# Mutations in a nanobody designed against a Solibacillus RNA methyltransferase

Target, an RNA methyltransferase from Solibacillus (possibly a single domain): MKKLFEAQNMLSMKQFERLRFDGMYALEQITEQQYACQTDRFHILIEAKKINVQHLFDSGFLLDCESLQKLVIERIS

Starting nanobody, the first template, numbered sequentially: QVQLQESGGGLVQAGGSLRLSCAASERTDDFFSIGWFRQAPGREREFLAQIILNLNLPYYAESVKDRTTISRDNAKNTVYLEMNNLNADDTGIYFCAAARRPTSGRAEKFDYWGQGTQVTVSS

Predicted starting complex, target first:
Amino acid sequence: MKKLFEAQNMLSMKQFERLRFDGMYALEQITEQQYACQTDRFHILIEAKKINVQHLFDSGFLLDCESLQKLVIERIS
Amino acid sequence: QVQLQESGGGLVQAGGSLRLSCAASERTDDFFSIGWFRQAPGREREFLAQIILNLNLPYYAESVKDRTTISRDNAKNTVYLEMNNLNADDTGIYFCAAARRPTSGRAEKFDYWGQGTQVTVSS
Repeated sequence: MKKLFEAQNMLSMKQFERLRFDGMYALEQITEQQYACQTDRFHILIEAKKINVQHLFDSGFLLDCESLQKLVIERIS
Repeated sequence: QVQLQESGGGLVQAGGSLRLSCAASERTDDFFSIGWFRQAPGREREFLAQIILNLNLPYYAESVKDRTTISRDNAKNTVYLEMNNLNADDTGIYFCAAARRPTSGRAEKFDYWGQGTQVTVSS
């Protein structure tokens, strides 16, 4: 069933520019240079010269980063 | 005092579209987001969409993303919700809400609420 695959948390990155997350998350911050969110297990921080949001849903996000400067994935407990 | 006023509800034919408006009494730039929820009888409020105001960035619930558009009038304190291809399950009271801090569409994070506008979808 497609719902089983939709429940998996997946973060992927292409060419250090395109970041995709599929899964549930809590949005914490979003500006032209910073994107922060929290999943059930990880805090994710993205910094770039410019972040272009391709889509933003409660089930995931897709970002195109110009000059990615920092990607932090930190386990929550 | 922040006041949100919904308009545009009413009776709609199945397969049709709705366009709702939310007018805010104060500048919308003081909020993180303005969004839309709905509530059918006997069910919990359901998040539909919000617009993140500093970036004019839409944020949608997965369940309605392919037929829903949220937008903002650049010159006015007004946010719009359009939803296409309506069916009977879309019947309910539609609420505009505003949040001062970042949220992923959880109702308890929205600080201000309109009184709601009824949308009824007929077959």

All structures and binding outcomes below were predicted by computation, and none was measured.

## 1. Binder positions 54 and 57

The first candidate changed N to L at position 54 and L to M at position 57, both in CDR2. N54 had hydrogen-bonded to the backbone of target I30, and L57 had packed against target V53 and L56. The pair was predicted to destabilize the complex severely, and no reliable pose emerged. Leucine's side chain cannot form hydrogen bonds, a plausible cause, although methionine may also have contributed.

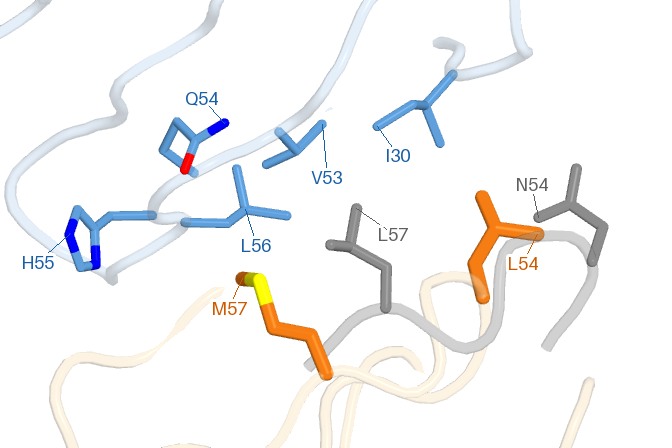
N to L at position 54 and L to M at position 57 near target I30, V53 and L56, with old side chains gray, new ones orange and target residues blue. Dashes in these pictures mark polar contacts in a single prediction; only those that persist from model to model count as bonds in the text.

## 2. Binder position 55

CDR2 residue L55, which lay against target I30 and T31, was changed to K. Binding was predicted to weaken sharply, and the nanobody could not be placed with confidence. A charged amine was probably a poor substitute for leucine beside the nonpolar I30.

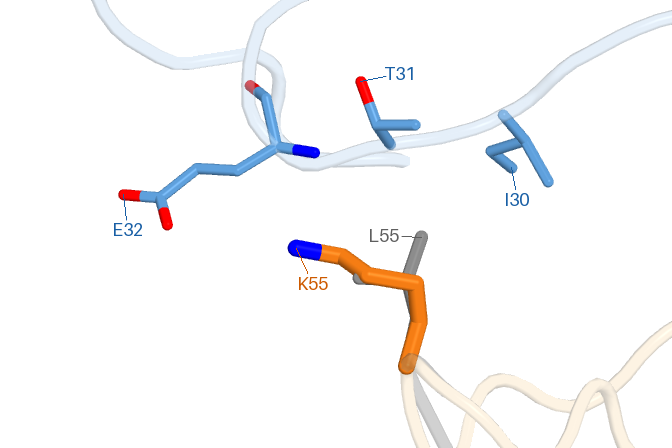
L to K at position 55, with target I30, T31 and E32.

## 3. Binder position 32

This candidate changed F to M at position 32 in CDR1, where the ring had rested on target L27 and I30. It was far inferior by the score and lacked a dependable pose. Methionine is also hydrophobic, so these strand residues may require the broad, rigid face of a ring.

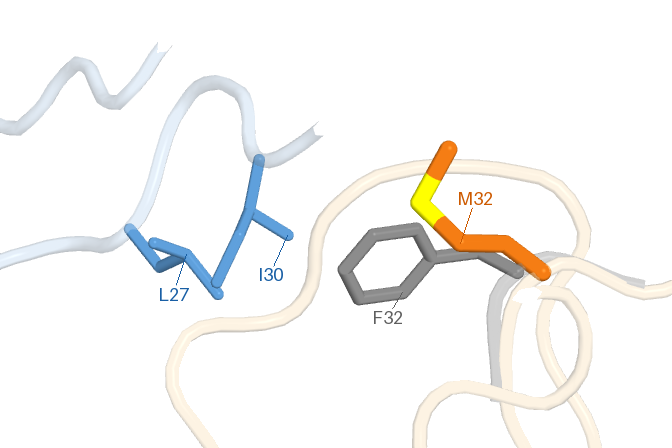
F to M at position 32, overlaid on the template's pose, with target L27 and I30.

## 4. Binder positions 59 and 103

The mutations were Y to A at position 59 in CDR2 and T to A at position 103 in CDR3. Y59 had packed against target Y25, L27, L56, F57 and D58, whereas T103 had only grazed L27. Together they were predicted to weaken binding greatly, leaving the pose uncertain. Removing the ring probably uncovered a broad patch, though its effect was not isolated.

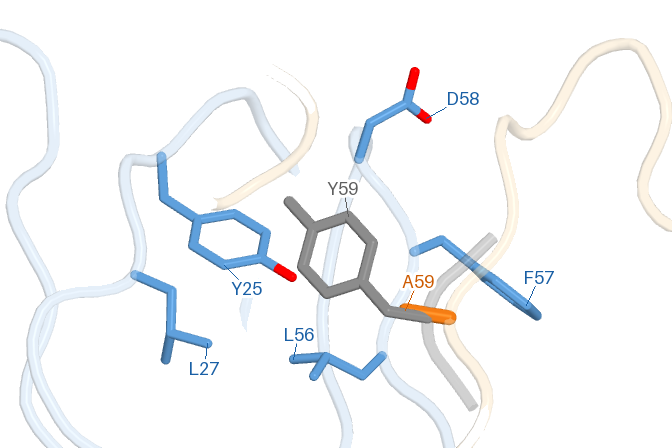
Y to A at position 59, with target Y25, L27, L56, F57 and D58.

## 5. Binder positions 59 and 103

Next came Y to F at position 59, on that same patch, and T to F at position 103, at the edge of target L27. The candidate was predicted to destabilize the complex strongly and had no trustworthy pose. Position 59 lost only a hydroxyl, so crowding by the new ring at 103 was a reasonable but unproven explanation.

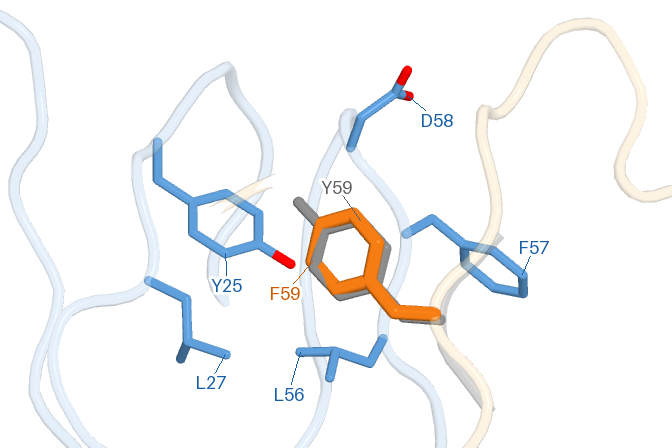
Y to F at position 59, with target Y25, L27, L56, F57 and D58.

## 6. Binder position 52

In CDR2, I52 had packed against target I30 and was changed to V. The mutation was predicted to strengthen binding, and the candidate became the template. V52 only brushed target I30 and L56. Binder L57 lost target L56 and now met I30, while binder L55 also reached target E32. The shorter side chain may have let the loop settle differently, but the contacts did not clearly explain the gain.

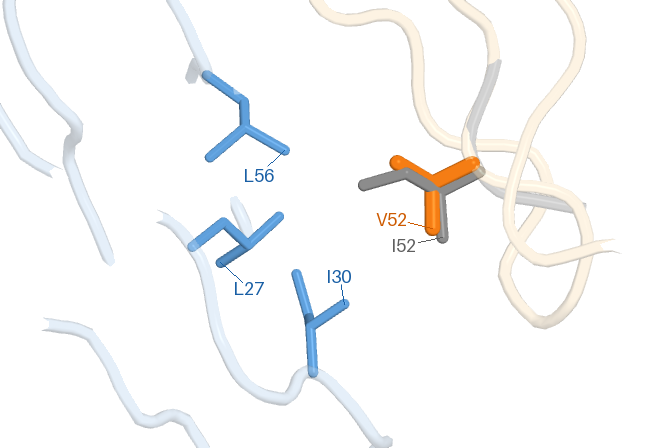
I to V at position 52, with target L27, I30 and L56.

## 7. Binder positions 59 and 102

This candidate combined Y to V at position 59 with P to Y at position 102 in CDR3. Y59 had covered target Y25, L56, F57 and D58, and P102 had rested on target E28. It proved far inferior by the score, without a credible pose. Valine may have been too small for the patch, or replacing proline may have loosened CDR3.

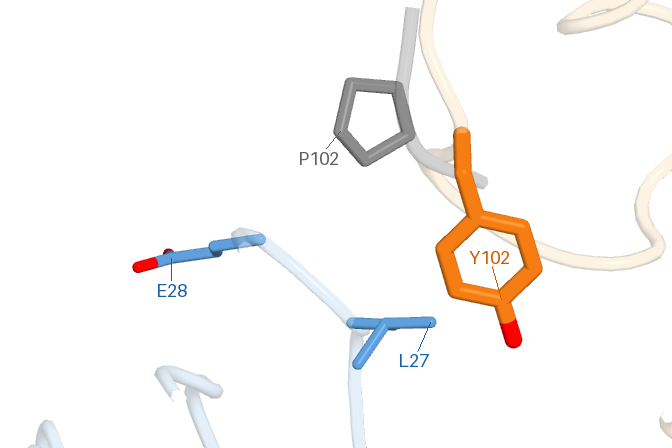
P to Y at position 102, overlaid on the template's pose, with target L27 and E28.

## 8. Binder positions 58 and 59

Adjacent CDR2 residues were mutated, P to F at position 58 and Y to F at position 59. P58 had lightly touched target L56, beside the patch under Y59. A large weakening of binding was predicted, and the pose was unresolved. A bulky ring at 58 may have displaced its neighbors, although the two mutations could not be separated.

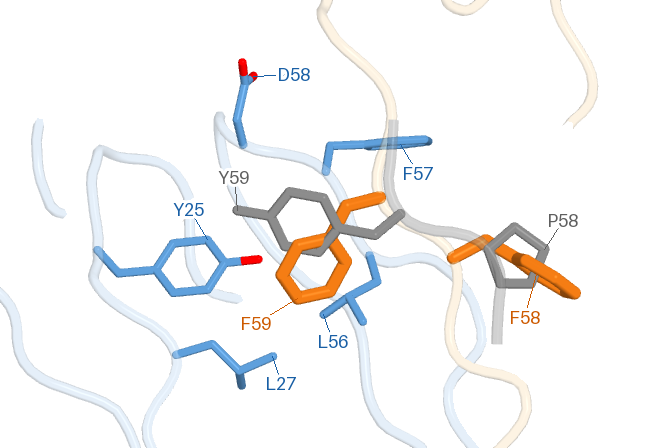
P to F at position 58 and Y to F at position 59, overlaid on the template's pose, with target Y25, L27, L56, F57 and D58.

## 9. Binder positions 29 and 52

The mutations were D to S at position 29 in CDR1 and V back to I at position 52. D29 had made no persistent target contact, and V52 had skimmed target I30 and L56. The candidate was inferior by the score. S29 made no lasting contact either, and I52 again packed on I30. Binder L57 traded target I30 for L56, and binder L55 lost target E32. This reversal was consistent with a preference for valine, though S29 could have contributed.

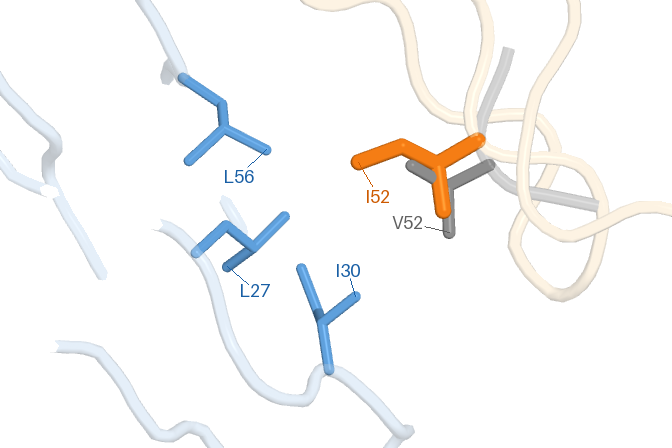
V to I at position 52, with target L27, I30 and L56.

## 10. Binder positions 59 and 104

Here Y to W at position 59 accompanied S to E at position 104 in CDR3. Y59 had covered the patch around target L56 and F57, and S104 had hydrogen-bonded to the backbone of target Y25 and L27. The pair was predicted to destabilize the complex greatly, and no firm pose was found. Either larger side chain could have crowded the interface, and glutamate also lacked serine's hydrogen-bond donor.

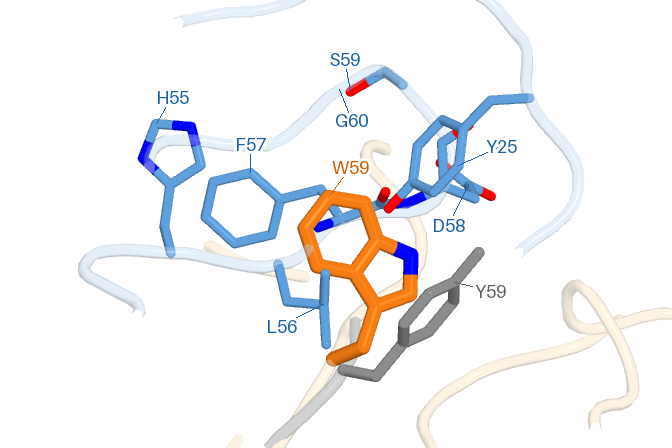
Y to W at position 59, overlaid on the template's pose, with target Y25, L56, F57 and D58.

## 11. Binder positions 55 and 57

This candidate changed L to Y at position 55 and L to I at position 57. L55 had contacted target I30, T31 and E32, and L57 had contacted target I30 and V53. Binding was predicted to weaken substantially. Y55 kept T31 and E32 but lost I30, while I57 retained both of leucine's partners. The tyrosine was therefore the likelier cause, perhaps fitting poorly where the target's strand gave way to a loop.

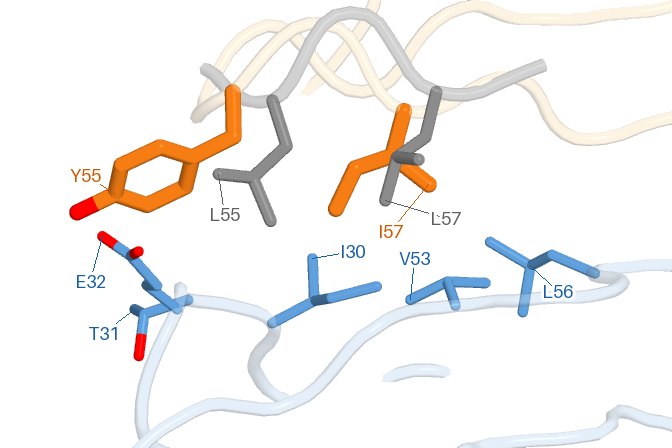
L to Y at position 55 and L to I at position 57, with target I30, T31, E32, V53 and L56.

## 12. Binder position 28

T28 in CDR1, which had no sustained contact with the target, was changed to I. By the score, the candidate was far inferior. I28 formed no lasting contact either, so the interface offered no explanation. An indirect effect on the shape of CDR1 was possible.

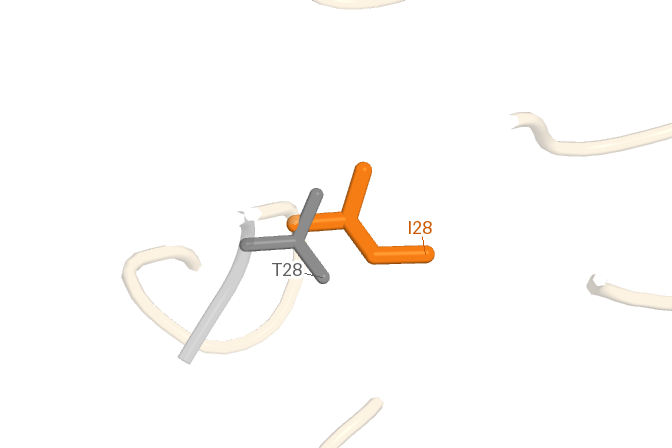
T to I at position 28, with no target residue near enough to draw.

## 13. Binder positions 57 and 107

The candidate paired L to I at position 57 with A to E at position 107 in CDR3. L57 had packed on target I30 and V53, while A107 had no regular target partner. The pair was predicted to stabilize the complex, and both mutations entered the template. I57 added target L56 to its contacts, binder L55 lost target I30, and E107 formed no persistent contact. Isoleucine's branching may have suited this nonpolar surface, but an indirect contribution from E107 remained possible.

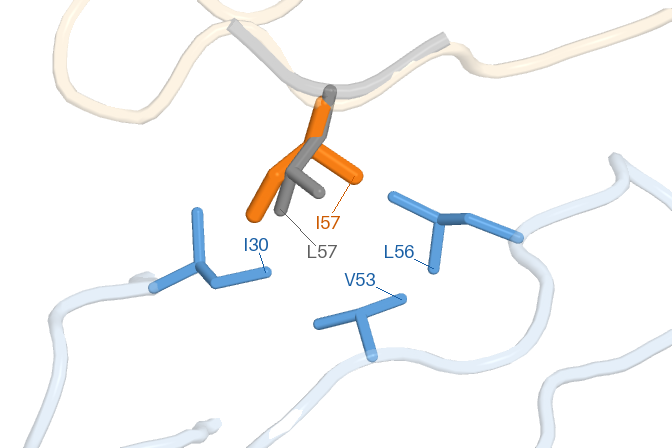
L to I at position 57, with target I30, V53 and L56.

## 14. Binder position 104

S104, hydrogen-bonded to the backbone of target Y25 and L27, was changed to Y. This was predicted to weaken binding drastically, with no convincing pose. Tyrosine's hydroxyl sits at the far end of a ring and probably could not reproduce serine's close approach to the backbone.

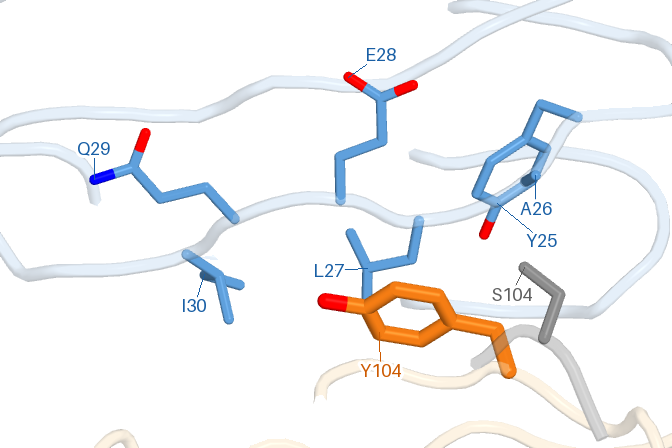
S to Y at position 104, overlaid on the template's pose, with target Y25, A26, L27 and E28.

## 15. Binder positions 32 and 104

The mutations were F to V at position 32, which had packed on target L27 and I30, and S to V at position 104, which had bonded to the backbone of target Y25 and L27. The result was far inferior by the score and could not be reliably positioned. Losing either the ring or the hydroxyl might have sufficed, since single substitutions at both sites had also fared badly.

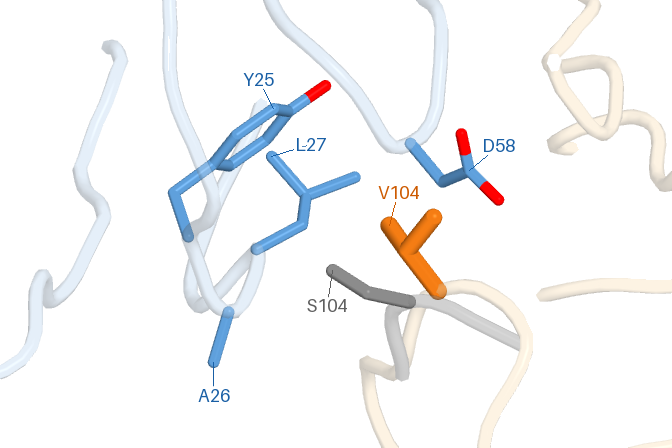
S to V at position 104, overlaid on the template's pose, with target Y25, A26 and L27.

## 16. Binder positions 54 and 102

This candidate changed N to E at position 54 and P to Y at position 102. N54 had bonded to the backbone of target I30, and P102 had lain against target E28. Severe destabilization of the complex was predicted, and the pose was indeterminate. Glutamate lacks asparagine's amide donor and tyrosine lacks proline's backbone restraint, so either could have been responsible.

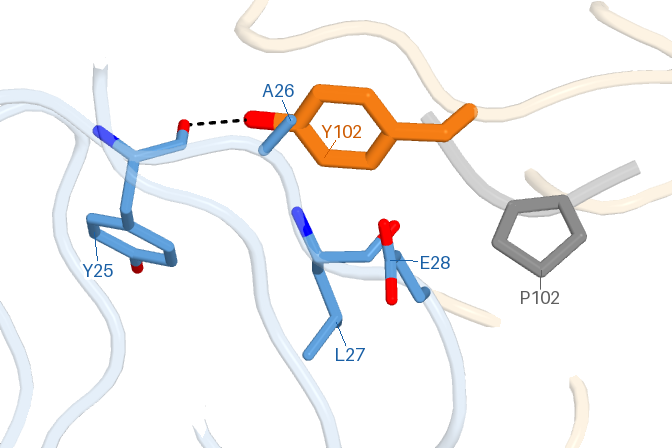
P to Y at position 102, with target Y25, A26, L27 and E28.

## 17. Binder position 104

S to L at position 104 replaced the residue bonded to the backbone of target Y25 and L27. The mutation was predicted to weaken binding greatly and yielded no dependable pose. Together with the glutamate, tyrosine and valine candidates, it suggested that this site needed a side chain both small and polar.

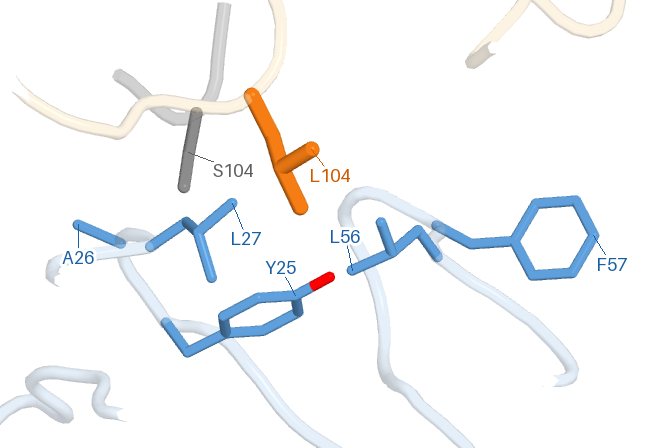
S to L at position 104, with target Y25, A26, L27 and L56.

## 18. Binder positions 58 and 59

The mutations were P to G at position 58, which had grazed target L56, and Y to F at position 59, which had packed on target Y25, L56, F57 and D58. The candidate was superior by the score and became the template. G58 still touched L56 only lightly, while F59 kept tyrosine's partners and added target L27. Contact with target I30 passed from binder I57 to binder L55.

Glycine's flexibility may have helped the ring settle on this largely hydrophobic patch. F59 had also appeared in candidates 5 and 8, so their losses probably reflected the accompanying mutations or the earlier templates.

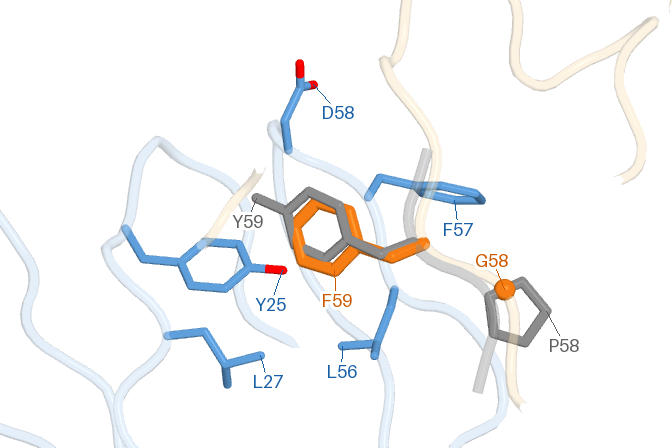
P to G at position 58 and Y to F at position 59, with target Y25, L27, L56, F57 and D58.

## 19. Binder positions 57 and 59

This candidate changed I to L at position 57 and F to I at position 59. I57 had packed on target V53 and L56, and F59 on target Y25, L27, L56, F57 and D58. It was predicted to destabilize the complex strongly, and no secure pose remained. Earlier templates had tolerated leucine at 57, making loss of the ring the likelier cause.

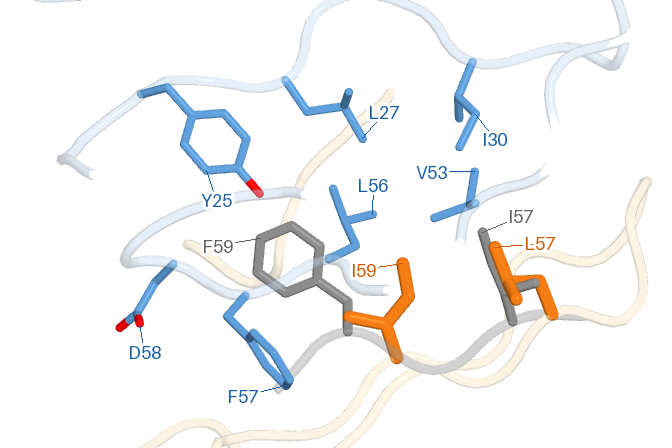
I to L at position 57 and F to I at position 59, with target Y25, L27, V53, L56 and F57.

## The resulting design and the target's preferences

Candidate 18 was the best overall, far superior by the score to the starting nanobody, with a confidently predicted interface. It carried I to V at position 52, L to I at position 57, P to G at position 58, Y to F at position 59 and A to E at position 107.

Final sequence: QVQLQESGGGLVQAGGSLRLSCAASERTDDFFSIGWFRQAPGREREFLAQIVLNLNIGFYAESVKDRTTISRDNAKNTVYLEMNNLNADDTGIYFCAAARRPTSGREEKFDYWGQGTQVTVSS

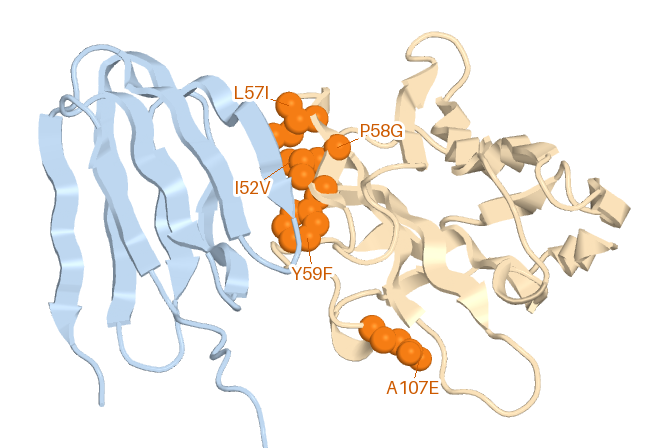
The final complex, with the target pale blue, the binder pale orange and side chains differing from the start as orange spheres.

The predictions favored hydrophobic coverage of the target's strands. Binder position 59 appeared to need a ring no larger than tyrosine's over target Y25, L27, L56, F57 and D58, and position 32 favored phenylalanine over target L27 and I30. Leucine at binder position 55 suited target I30 and T31, and isoleucine at 57 suited target V53 and L56. Nearby, the smaller V52 was preferred, and G58 was favored in combination with F59.

Short polar side chains appeared to anchor the binder to the target's backbone, with S104 bonding to target Y25 and L27, and N54 to target I30. Binder P102 rested on target E28, though neither it nor N54 was mutated alone. In the framework, Y60 formed backbone hydrogen bonds with target L56 and D58, E62 bonded to target D58 and S59, and Y60 and K65 packed on target F57. These framework residues were never varied.

The predictions argued against replacing binder S104 or F32, placing lysine or tyrosine at 55, or introducing isoleucine at 28. Less directly, they disfavored nonaromatic residues at 59 and added bulk at 58, 102 or 103. Overall, they favored modest adjustments within CDR2 that preserved the aromatic packing and the hydrogen bonds to the target's backbone.